Side-chain changes in a minibinder against a Butyricicoccus DUF4376 protein

The target is a DUF4376 domain-containing protein from Butyricicoccus.

Target sequence: MALWYDETKQTRPKPGEKDKTKLEELADACSAAIDAGTSVDLPSGSRESFTYTVADQANVSEMFTACLAGATGYIYHANNGPCKTYPVADIVAIYSTLSMYKTSQLTYHNQLKQYVLTLDPEAAEAVTYGQPLTGTYLEQYNTLMAEAQEQMQAVLSKLGDSDAVRS

Starting minibinder sequence: SEELEREIAKVERQIRILLAIAYVGVIQFLKLFKNSGGENSSSFSRKMFRRFVRQQLKIIRKIRKKLRKLERLKKELERRQ

Backbone model:
Amino acid sequence: MALWYDETKQTRPKPGEKDKTKLEELADACSAAIDAGTSVDLPSGSRESFTYTVADQANVSEMFTACLAGATGYIYHANNGPCKTYPVADIVAIYSTLSMYKTSQLTYHNQLKQYVLTLDPEAAEAVTYGQPLTGTYLEQYNTLMAEAQEQMQAVLSKLGDSDAVRS
Amino acid sequence: SEELEREIAKVERQIRILLAIAYVGVIQFLKLFKNSGGENSSSFSRKMFRRFVRQQLKIIRKIRKKLRKLERLKKELERRQ
Repeated sequence: MALWYDETKQTRPKPGEKDKTKLEELADACSAAIDAGTSVDLPSGSRESFTYTVADQANVSEMFTACLAGATGYIYHANNGPCKTYPVADIVAIYSTLSMYKTSQLTYHNQLKQYVLTLDPEAAEAVTYGQPLTGTYLEQYNTLMAEAQEQMQAVLSKLGDSDAVRS
Repeated sequence: SEELEREIAKVERQIRILLAIAYVGVIQFLKLFKNSGGENSSSFSRKMFRRFVRQQLKIIRKIRKKLRKLERLKKELERRQ
């Protein structure tokens, strides 16, 4: 079962839970945070910001796949920047950073949602996207993110010595 | 207009699912590639890697087809407003 989309599949409000409006609000906030993207420290020495809408995610996936297929660079653009050719090392950093950012938002949202489902309606209404996780929800978030980071580092170390990164 | 909004949401959900499949595919394949002793680029390992790349490009093509459909639906929704 794919780890990253269980939170969106066939969810129904439970008895005593706020109506779907609060849960929909948090899901919309998660999508907006992912769309906004984040900054990436590029090996080429600059720090650039990239949006990560679903279209951007497809573009970044294609760019990364092209590098796996032997491309030595790819034309892309940062938020507020011109299109330019990024070298392979930059593309790997863009892919890995944005993938981990998306993972962090999805994981945060899932833990925040689990917390909300334990609350009565008045308390649930006060929850906002971005508030700190606490207790077991924070511990679970930290554990899941540590696992995701280890998996990404294993992937990146493999690419550093493989034929896929050569022209 | 409500029917159109439901179709847009459906297409967006399909795109998110395809992106998740592509991501999991990268993670699982590169774990398997490492575990199968393919780090030194045997002929068999290169064939497996190329097949993986082709499969990823097929998923990306599906995503792009759905993105084009999504664009058409959003333009139609904007026209009706």

All structures and effects on binding described here are computed predictions, not measurements.

The Leu67Val variant is predicted to bind the target better than the starting design, and it becomes the reference, the design on which further changes are made and judged. In the binder's second helix, Leu67 rests against target Ala55, whereas valine meets both Val54 and Ala55. The shorter, branched side chain may fit more snugly against these small nonpolar residues. Elsewhere, binder Val53 gains contact with target Thr65, and binder Phe33 parts from target Lys158.

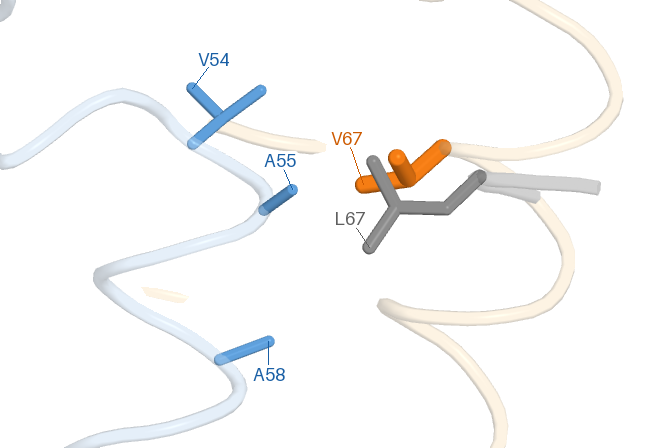
Leu67Val beside target Val54, Ala55 and Ala58, with the old side chain in gray, the new one in orange and target residues in blue. In every panel, a dashed line is a polar contact in that particular model; the description keeps to bonds found in a majority of the models.

Modelling indicates that Arg13Val/Phe49Gln/Phe52Val greatly weakens the interface, so the reference stands. In the second helix, Phe49 lies against target Ser162 and Phe52 against target Leu68, and neither replacement keeps a steady contact. Position 13, in the first helix, has none before or after. The binder shifts and makes new contacts, including one from its Phe29 to target Leu68. Removing both aromatic rings plausibly costs nonpolar burial, although no single change can be blamed.

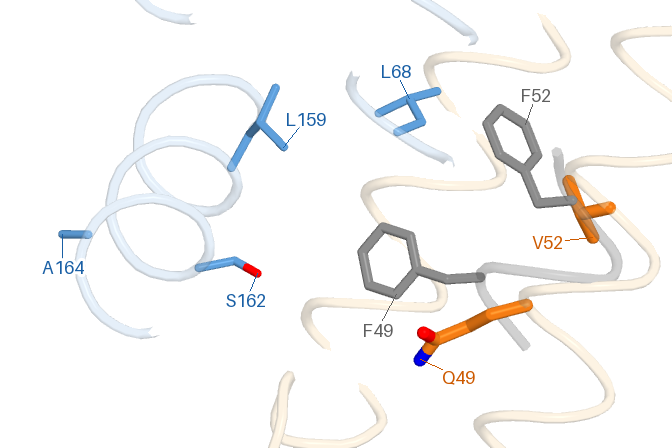
Phe49Gln and Phe52Val with target Leu68, Leu159, Ser162 and Ala164.

Carrying Tyr23Phe/Phe33Tyr/Ser41Lys, the binder is expected to bind worse than the reference, and the changes are dropped. Tyr23, in the first helix, sits against target Ser99 and Met152. Phenylalanine keeps Met152 but exchanges Ser99 for target Trp4, Tyr5 and Tyr95. Binder positions 33 and 41 make no lasting contact in either design, so suspicion falls on the missing hydroxyl at position 23, which may suit a partly polar site.

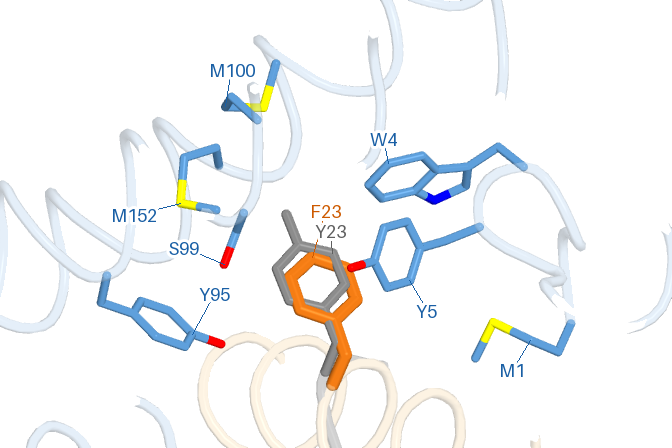
Tyr23Phe among target residues including Trp4, Tyr5, Tyr95, Ser99 and Met152.

Should Leu19Arg/Val24Ile/Arg64Lys be adopted, the target is predicted to be held far more weakly, so the variant is set aside. In the reference, binder Leu19 contacts target Val54 and Gln57, and binder Val24 touches target Met1. On the second helix, Arg64 forms a hydrogen bond to target Asn59 and a salt bridge with Glu62. The variant cannot be placed reliably on the target, leaving its contacts unknown. A charge introduced where leucine covered a nonpolar side chain is one possible cause.

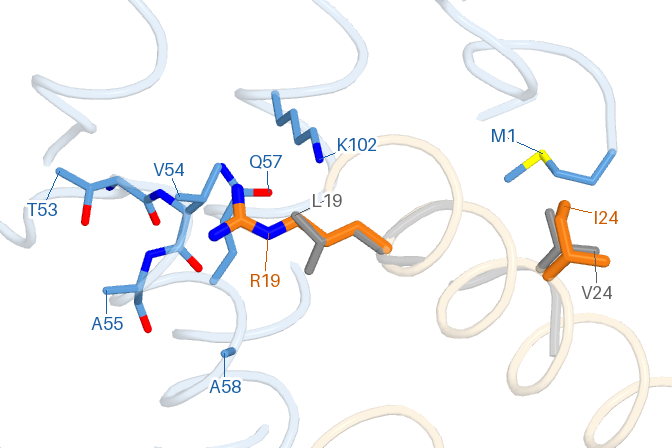
Leu19Arg and Val24Ile, overlaid on the reference pose, with target residues including Met1, Val54 and Gln57.

With Phe49Val, computed binding comes out about equal to that of the reference, which is retained. Phenylalanine contacts target Ser162, while valine only grazes target Leu68 and Ala69. The binder moves, bringing its Val26 against target Tyr95 and its Lys31 against target Gln151. The ring at position 49 thus appears dispensable, which hints that the earlier loss with Arg13Val/Phe49Gln/Phe52Val owes more to the removal of Phe52 or to the polar glutamine.

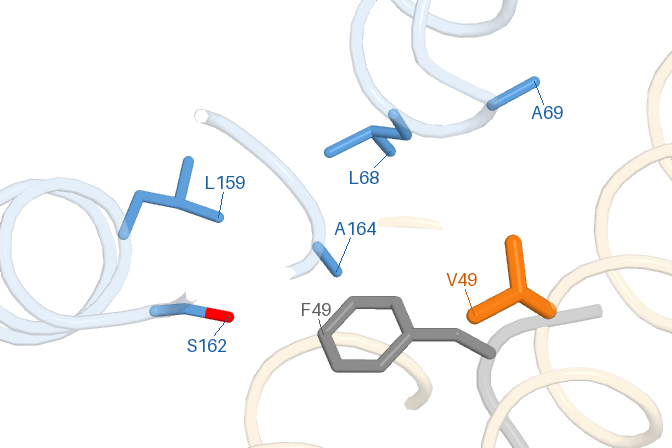
Phe49Val with target Leu68, Ala69, Leu159, Ser162 and Ala164.

The binder bearing Tyr23His/Leu57Phe is predicted to adhere less well than the reference and is not kept. Histidine gives up the tyrosine's contacts with target Ser99 and Met152 and meets target Trp4 instead. In the second helix, Leu57 touches target Thr65, and phenylalanine extends this to Glu62 and Ala66, while binder Val53 loses Thr65. The wider reach at position 57 does not rescue the pair, though its own effect cannot be separated from that of the histidine.

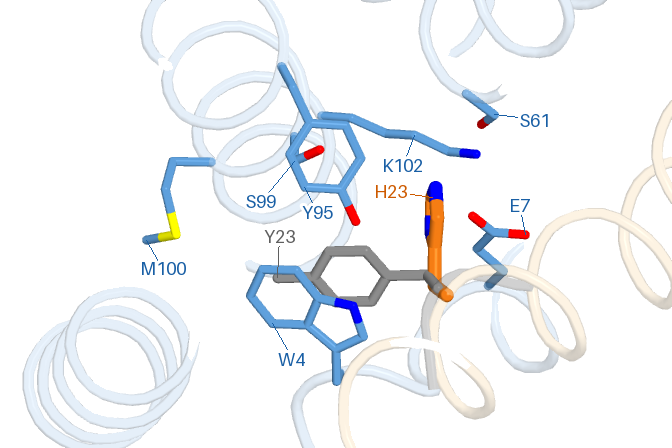
Tyr23His with target residues including Trp4, Tyr95, Ser99 and Met100.

The Gln56Arg variant binds far worse in the prediction and is discarded. Gln56, in the second helix, only brushes target Thr65, whereas arginine lies against it and forms hydrogen bonds to both Thr65 and Ser61. Binder Val26 meanwhile trades target Phe64 for Val155. These contacts do not readily explain so large a loss. One possibility is that confining a bulky charged group away from water costs more than its hydrogen bonds return.

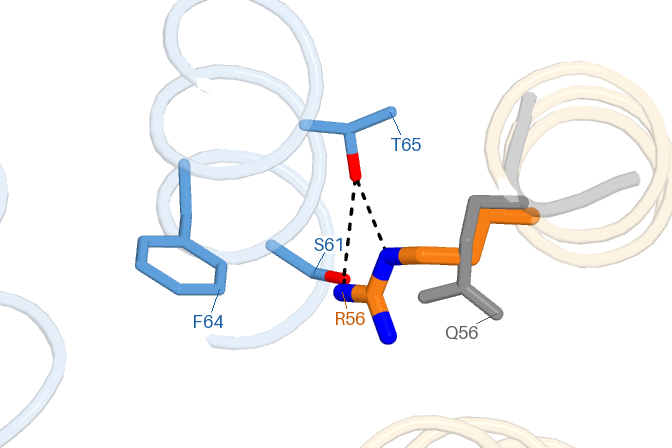
Gln56Arg with target Ser61, Phe64 and Thr65.

According to the model, Lys34Glu/Arg64Lys strengthens the interface, and both changes enter the reference. Lysine at binder position 64 preserves the hydrogen bond to target Asn59 and the salt bridge with Glu62, and adds contact with Ala58. In the first helix, position 34 touches target Lys158 before and after. Glutamate there may relieve repulsion between like charges, although no salt bridge appears. Either change could account for the gain, which comes even though binder Phe52 loses target Leu68 and binder Val53 loses target Thr65.

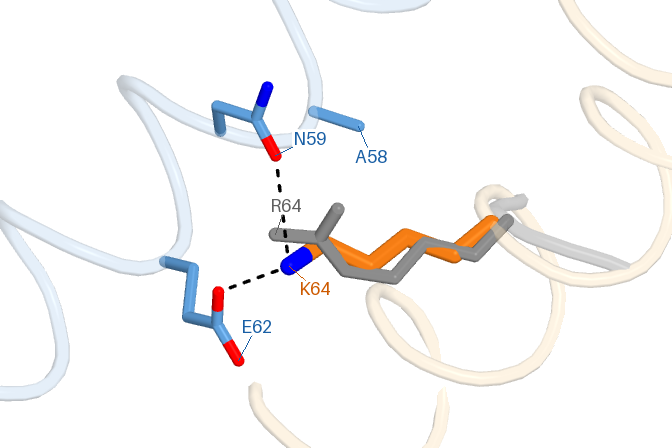
Arg64Lys with target Ala58, Asn59 and Glu62.

Carrying Tyr23His alone, the binder is computed to bind far worse than the new reference, so tyrosine stays. Its packing against target Ser99 and Met152 gives way to glancing contact with target Leu3, Tyr95 and Ser99. As the binder shifts, its Phe52 replaces Phe49 on target Leu68, and its Val53 regains target Thr65. This variant isolates position 23 and suggests that the smaller, more polar ring cannot fill the tyrosine's site.

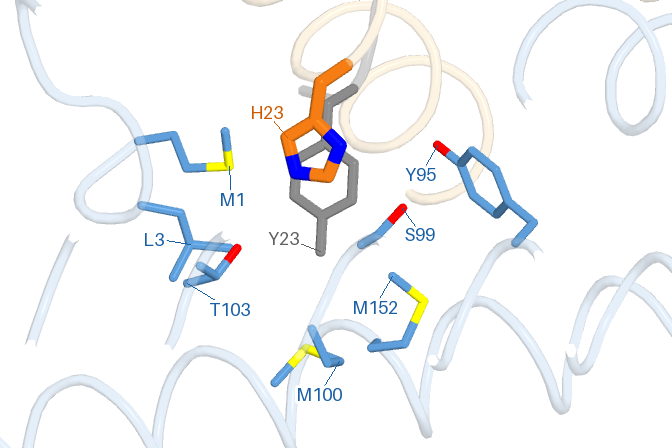
Tyr23His with target residues including Leu3, Tyr95, Ser99 and Met152.

Were Arg13Tyr/Tyr23His adopted, the expected hold on the target would be far weaker, and the reference is unchanged. Binder position 13 has no stable partner as either arginine or tyrosine. Histidine loses target Ser99 and Met152 without finding a steady substitute, and the binder is displaced. Since Tyr23His is very damaging by itself, it probably explains this result too.

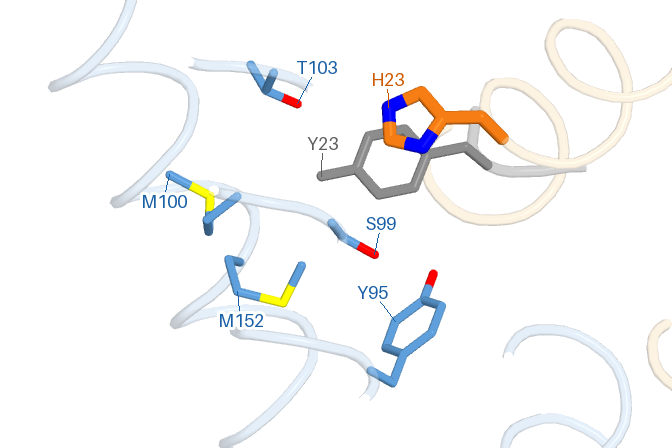
Tyr23His with target Tyr95, Ser99, Met100, Thr103 and Met152.

With Ile15Phe/Val67Ile, predicted binding is much weaker than for the reference, and neither change is retained. Ile15 in the first helix and Val67 in the second converge on target Val54, with Val67 also touching Ala55. Once both are enlarged, neither maintains a contact, and the binder takes up a different pose. The space around Val54 may be too tight for the added bulk, though the contribution of each change is unresolved.

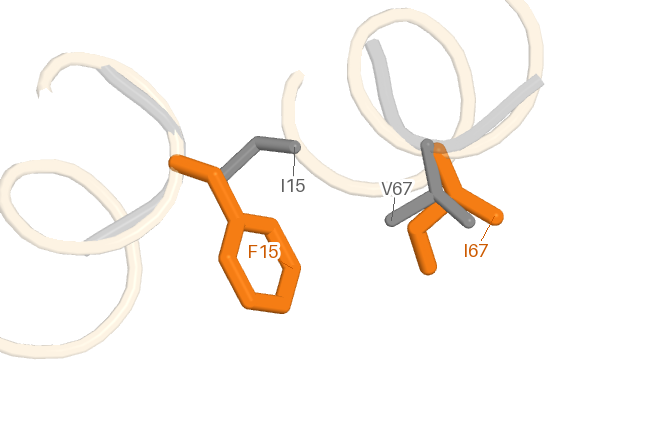
Val67Ile and Ile15Phe, with the reference binder overlaid on the variant's pose and no target residue near enough to be drawn.

The binder bearing Glu5Lys/Gln56Arg is modelled as holding the target far less well than the reference and is rejected. Position 5, in the first helix, makes no steady contact with either charge. Arginine at binder position 56 again turns a faint touch on target Thr65 into packing and a hydrogen bond. The binder shifts, its Val26 and Val53 losing target Phe64 and Ala69 respectively, while its Phe49 reaches target Arg166. Both variants with Arg56 lose the Phe64 contact, suggesting that arginine disturbs nearby nonpolar packing.

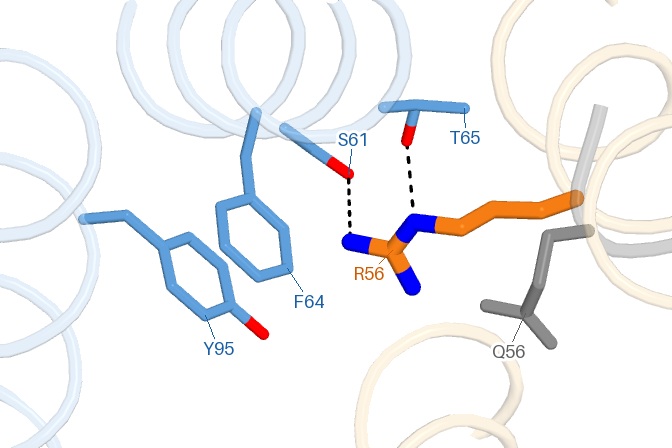
Gln56Arg with target Ser61, Phe64, Thr65 and Tyr95.

The Glu5Gln/Lys64Thr variant is predicted to bind far worse and is dropped. Binder position 5 again has no lasting contact. Threonine at position 64 only skims target Ala58 and forfeits the lysine's hydrogen bond to Asn59 and salt bridge with Glu62. The pose shifts, and binder Leu30 picks up target Lys158. The likely cause of the loss is that threonine has neither the reach nor the charge to engage the polar site.

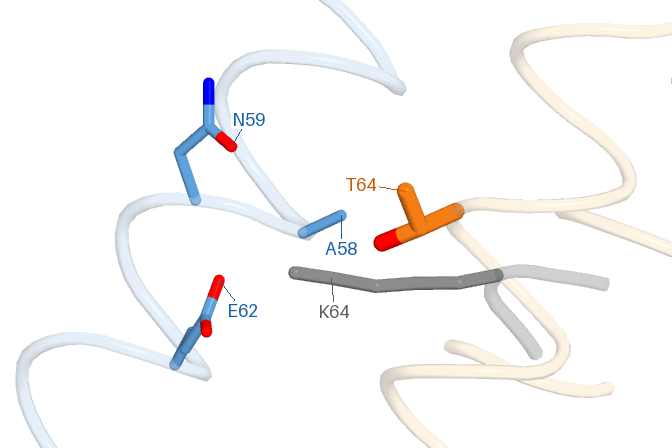
Lys64Thr with target Ala58, Asn59 and Glu62.

The model has Tyr23Gln/Glu34Trp weakening the interface severely, so the reference remains. Glutamine leaves target Ser99 and Met152 for Trp4, while tryptophan keeps target Lys158 and adds Asp161. The binder moves, and its Val26, Ile27 and Phe49 separate from target Phe64, Gln151 and Leu68 respectively. The result agrees with the other replacements of Tyr23, although removing the negative charge beside target Lys158 may also contribute.

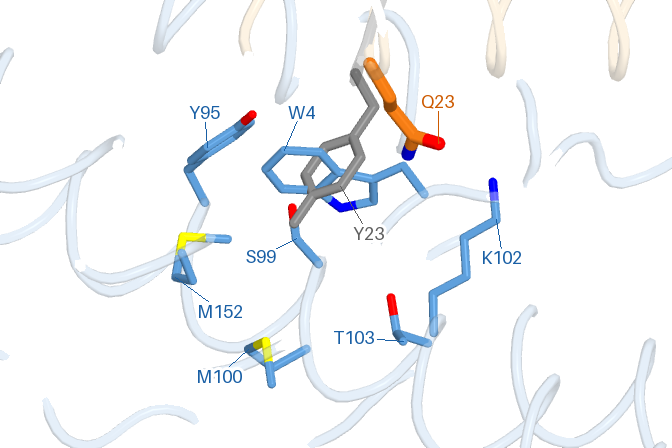
Tyr23Gln with target residues including Trp4, Tyr95, Ser99 and Met152.

Carrying Arg16Glu/Leu30Phe/Phe49Leu, the binder is predicted to bind better than the reference, and all three changes are kept. In the first helix, Arg16 has no steady partner, but glutamate forms a salt bridge with target Lys102. Binder Leu30 touches only target Val155, whereas phenylalanine spans Leu68, Val155, Lys158 and Leu159. Leucine at binder position 49 retains just a trace of the contact with target Leu68, while binder Phe52 regains that residue and binder Val53 regains target Thr65. The new charge pair and the fuller nonpolar cover are both plausible causes, but neither is tested alone.

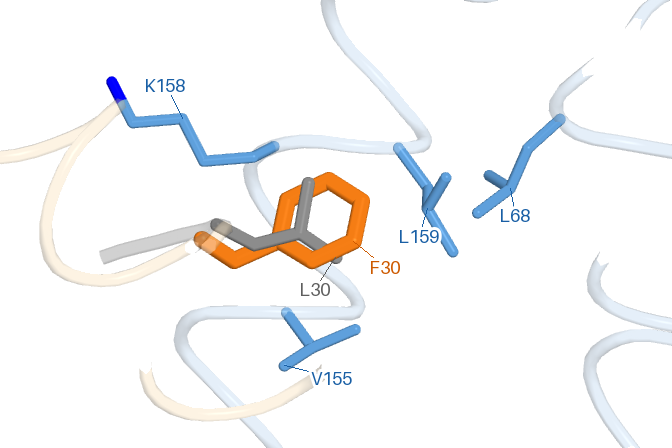
Leu30Phe with target Leu68, Val155, Lys158 and Leu159.

This variant is the best design overall and differs from the start by Arg16Glu/Leu30Phe/Lys34Glu/Phe49Leu/Arg64Lys/Leu67Val. Its predicted binding is far better than that of the starting design, and its interface is modelled with confidence.

Final sequence: SEELEREIAKVERQIEILLAIAYVGVIQFFKLFENSGGENSSSFSRKMLRRFVRQQLKIIRKIKKKVRKLERLKKELERRQ

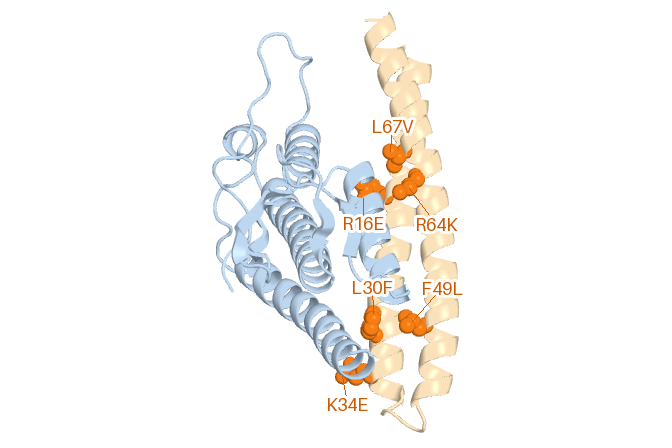
The whole final complex, with the target in pale blue, the binder in pale orange and the side chains that differ from the start as orange spheres.

Against this target, the predictions favor two helices that present a largely nonpolar face with well-matched charges. On the binder's first helix, they favor tyrosine at 23 against target Ser99 and Met152, since every variant replacing it fares worse. With support only from combined changes, they also favor phenylalanine at 30 over the patch around target Leu68 and Val155, and glutamates at 16 and 34 facing target Lys102 and Lys158. On the second helix, they favor a long, positive side chain at 64 for target Asn59 and Glu62, and a compact valine at 67 for target Val54 and Ala55. Binder Ile15, Leu19, Val26, Ile27, Phe33, Phe52, Val53, Leu57, Ile60 and Ile63 supply the remaining nonpolar contact, while position 49 tolerates a smaller nonpolar residue.

The predictions most directly disfavor histidine at binder position 23 and arginine at 56, despite the hydrogen bonds that arginine adds. Combined changes also argue against a short, neutral residue at 64, a positive charge at 19, added bulk at 15 and 67 together, and the joint loss of the rings at 49 and 52.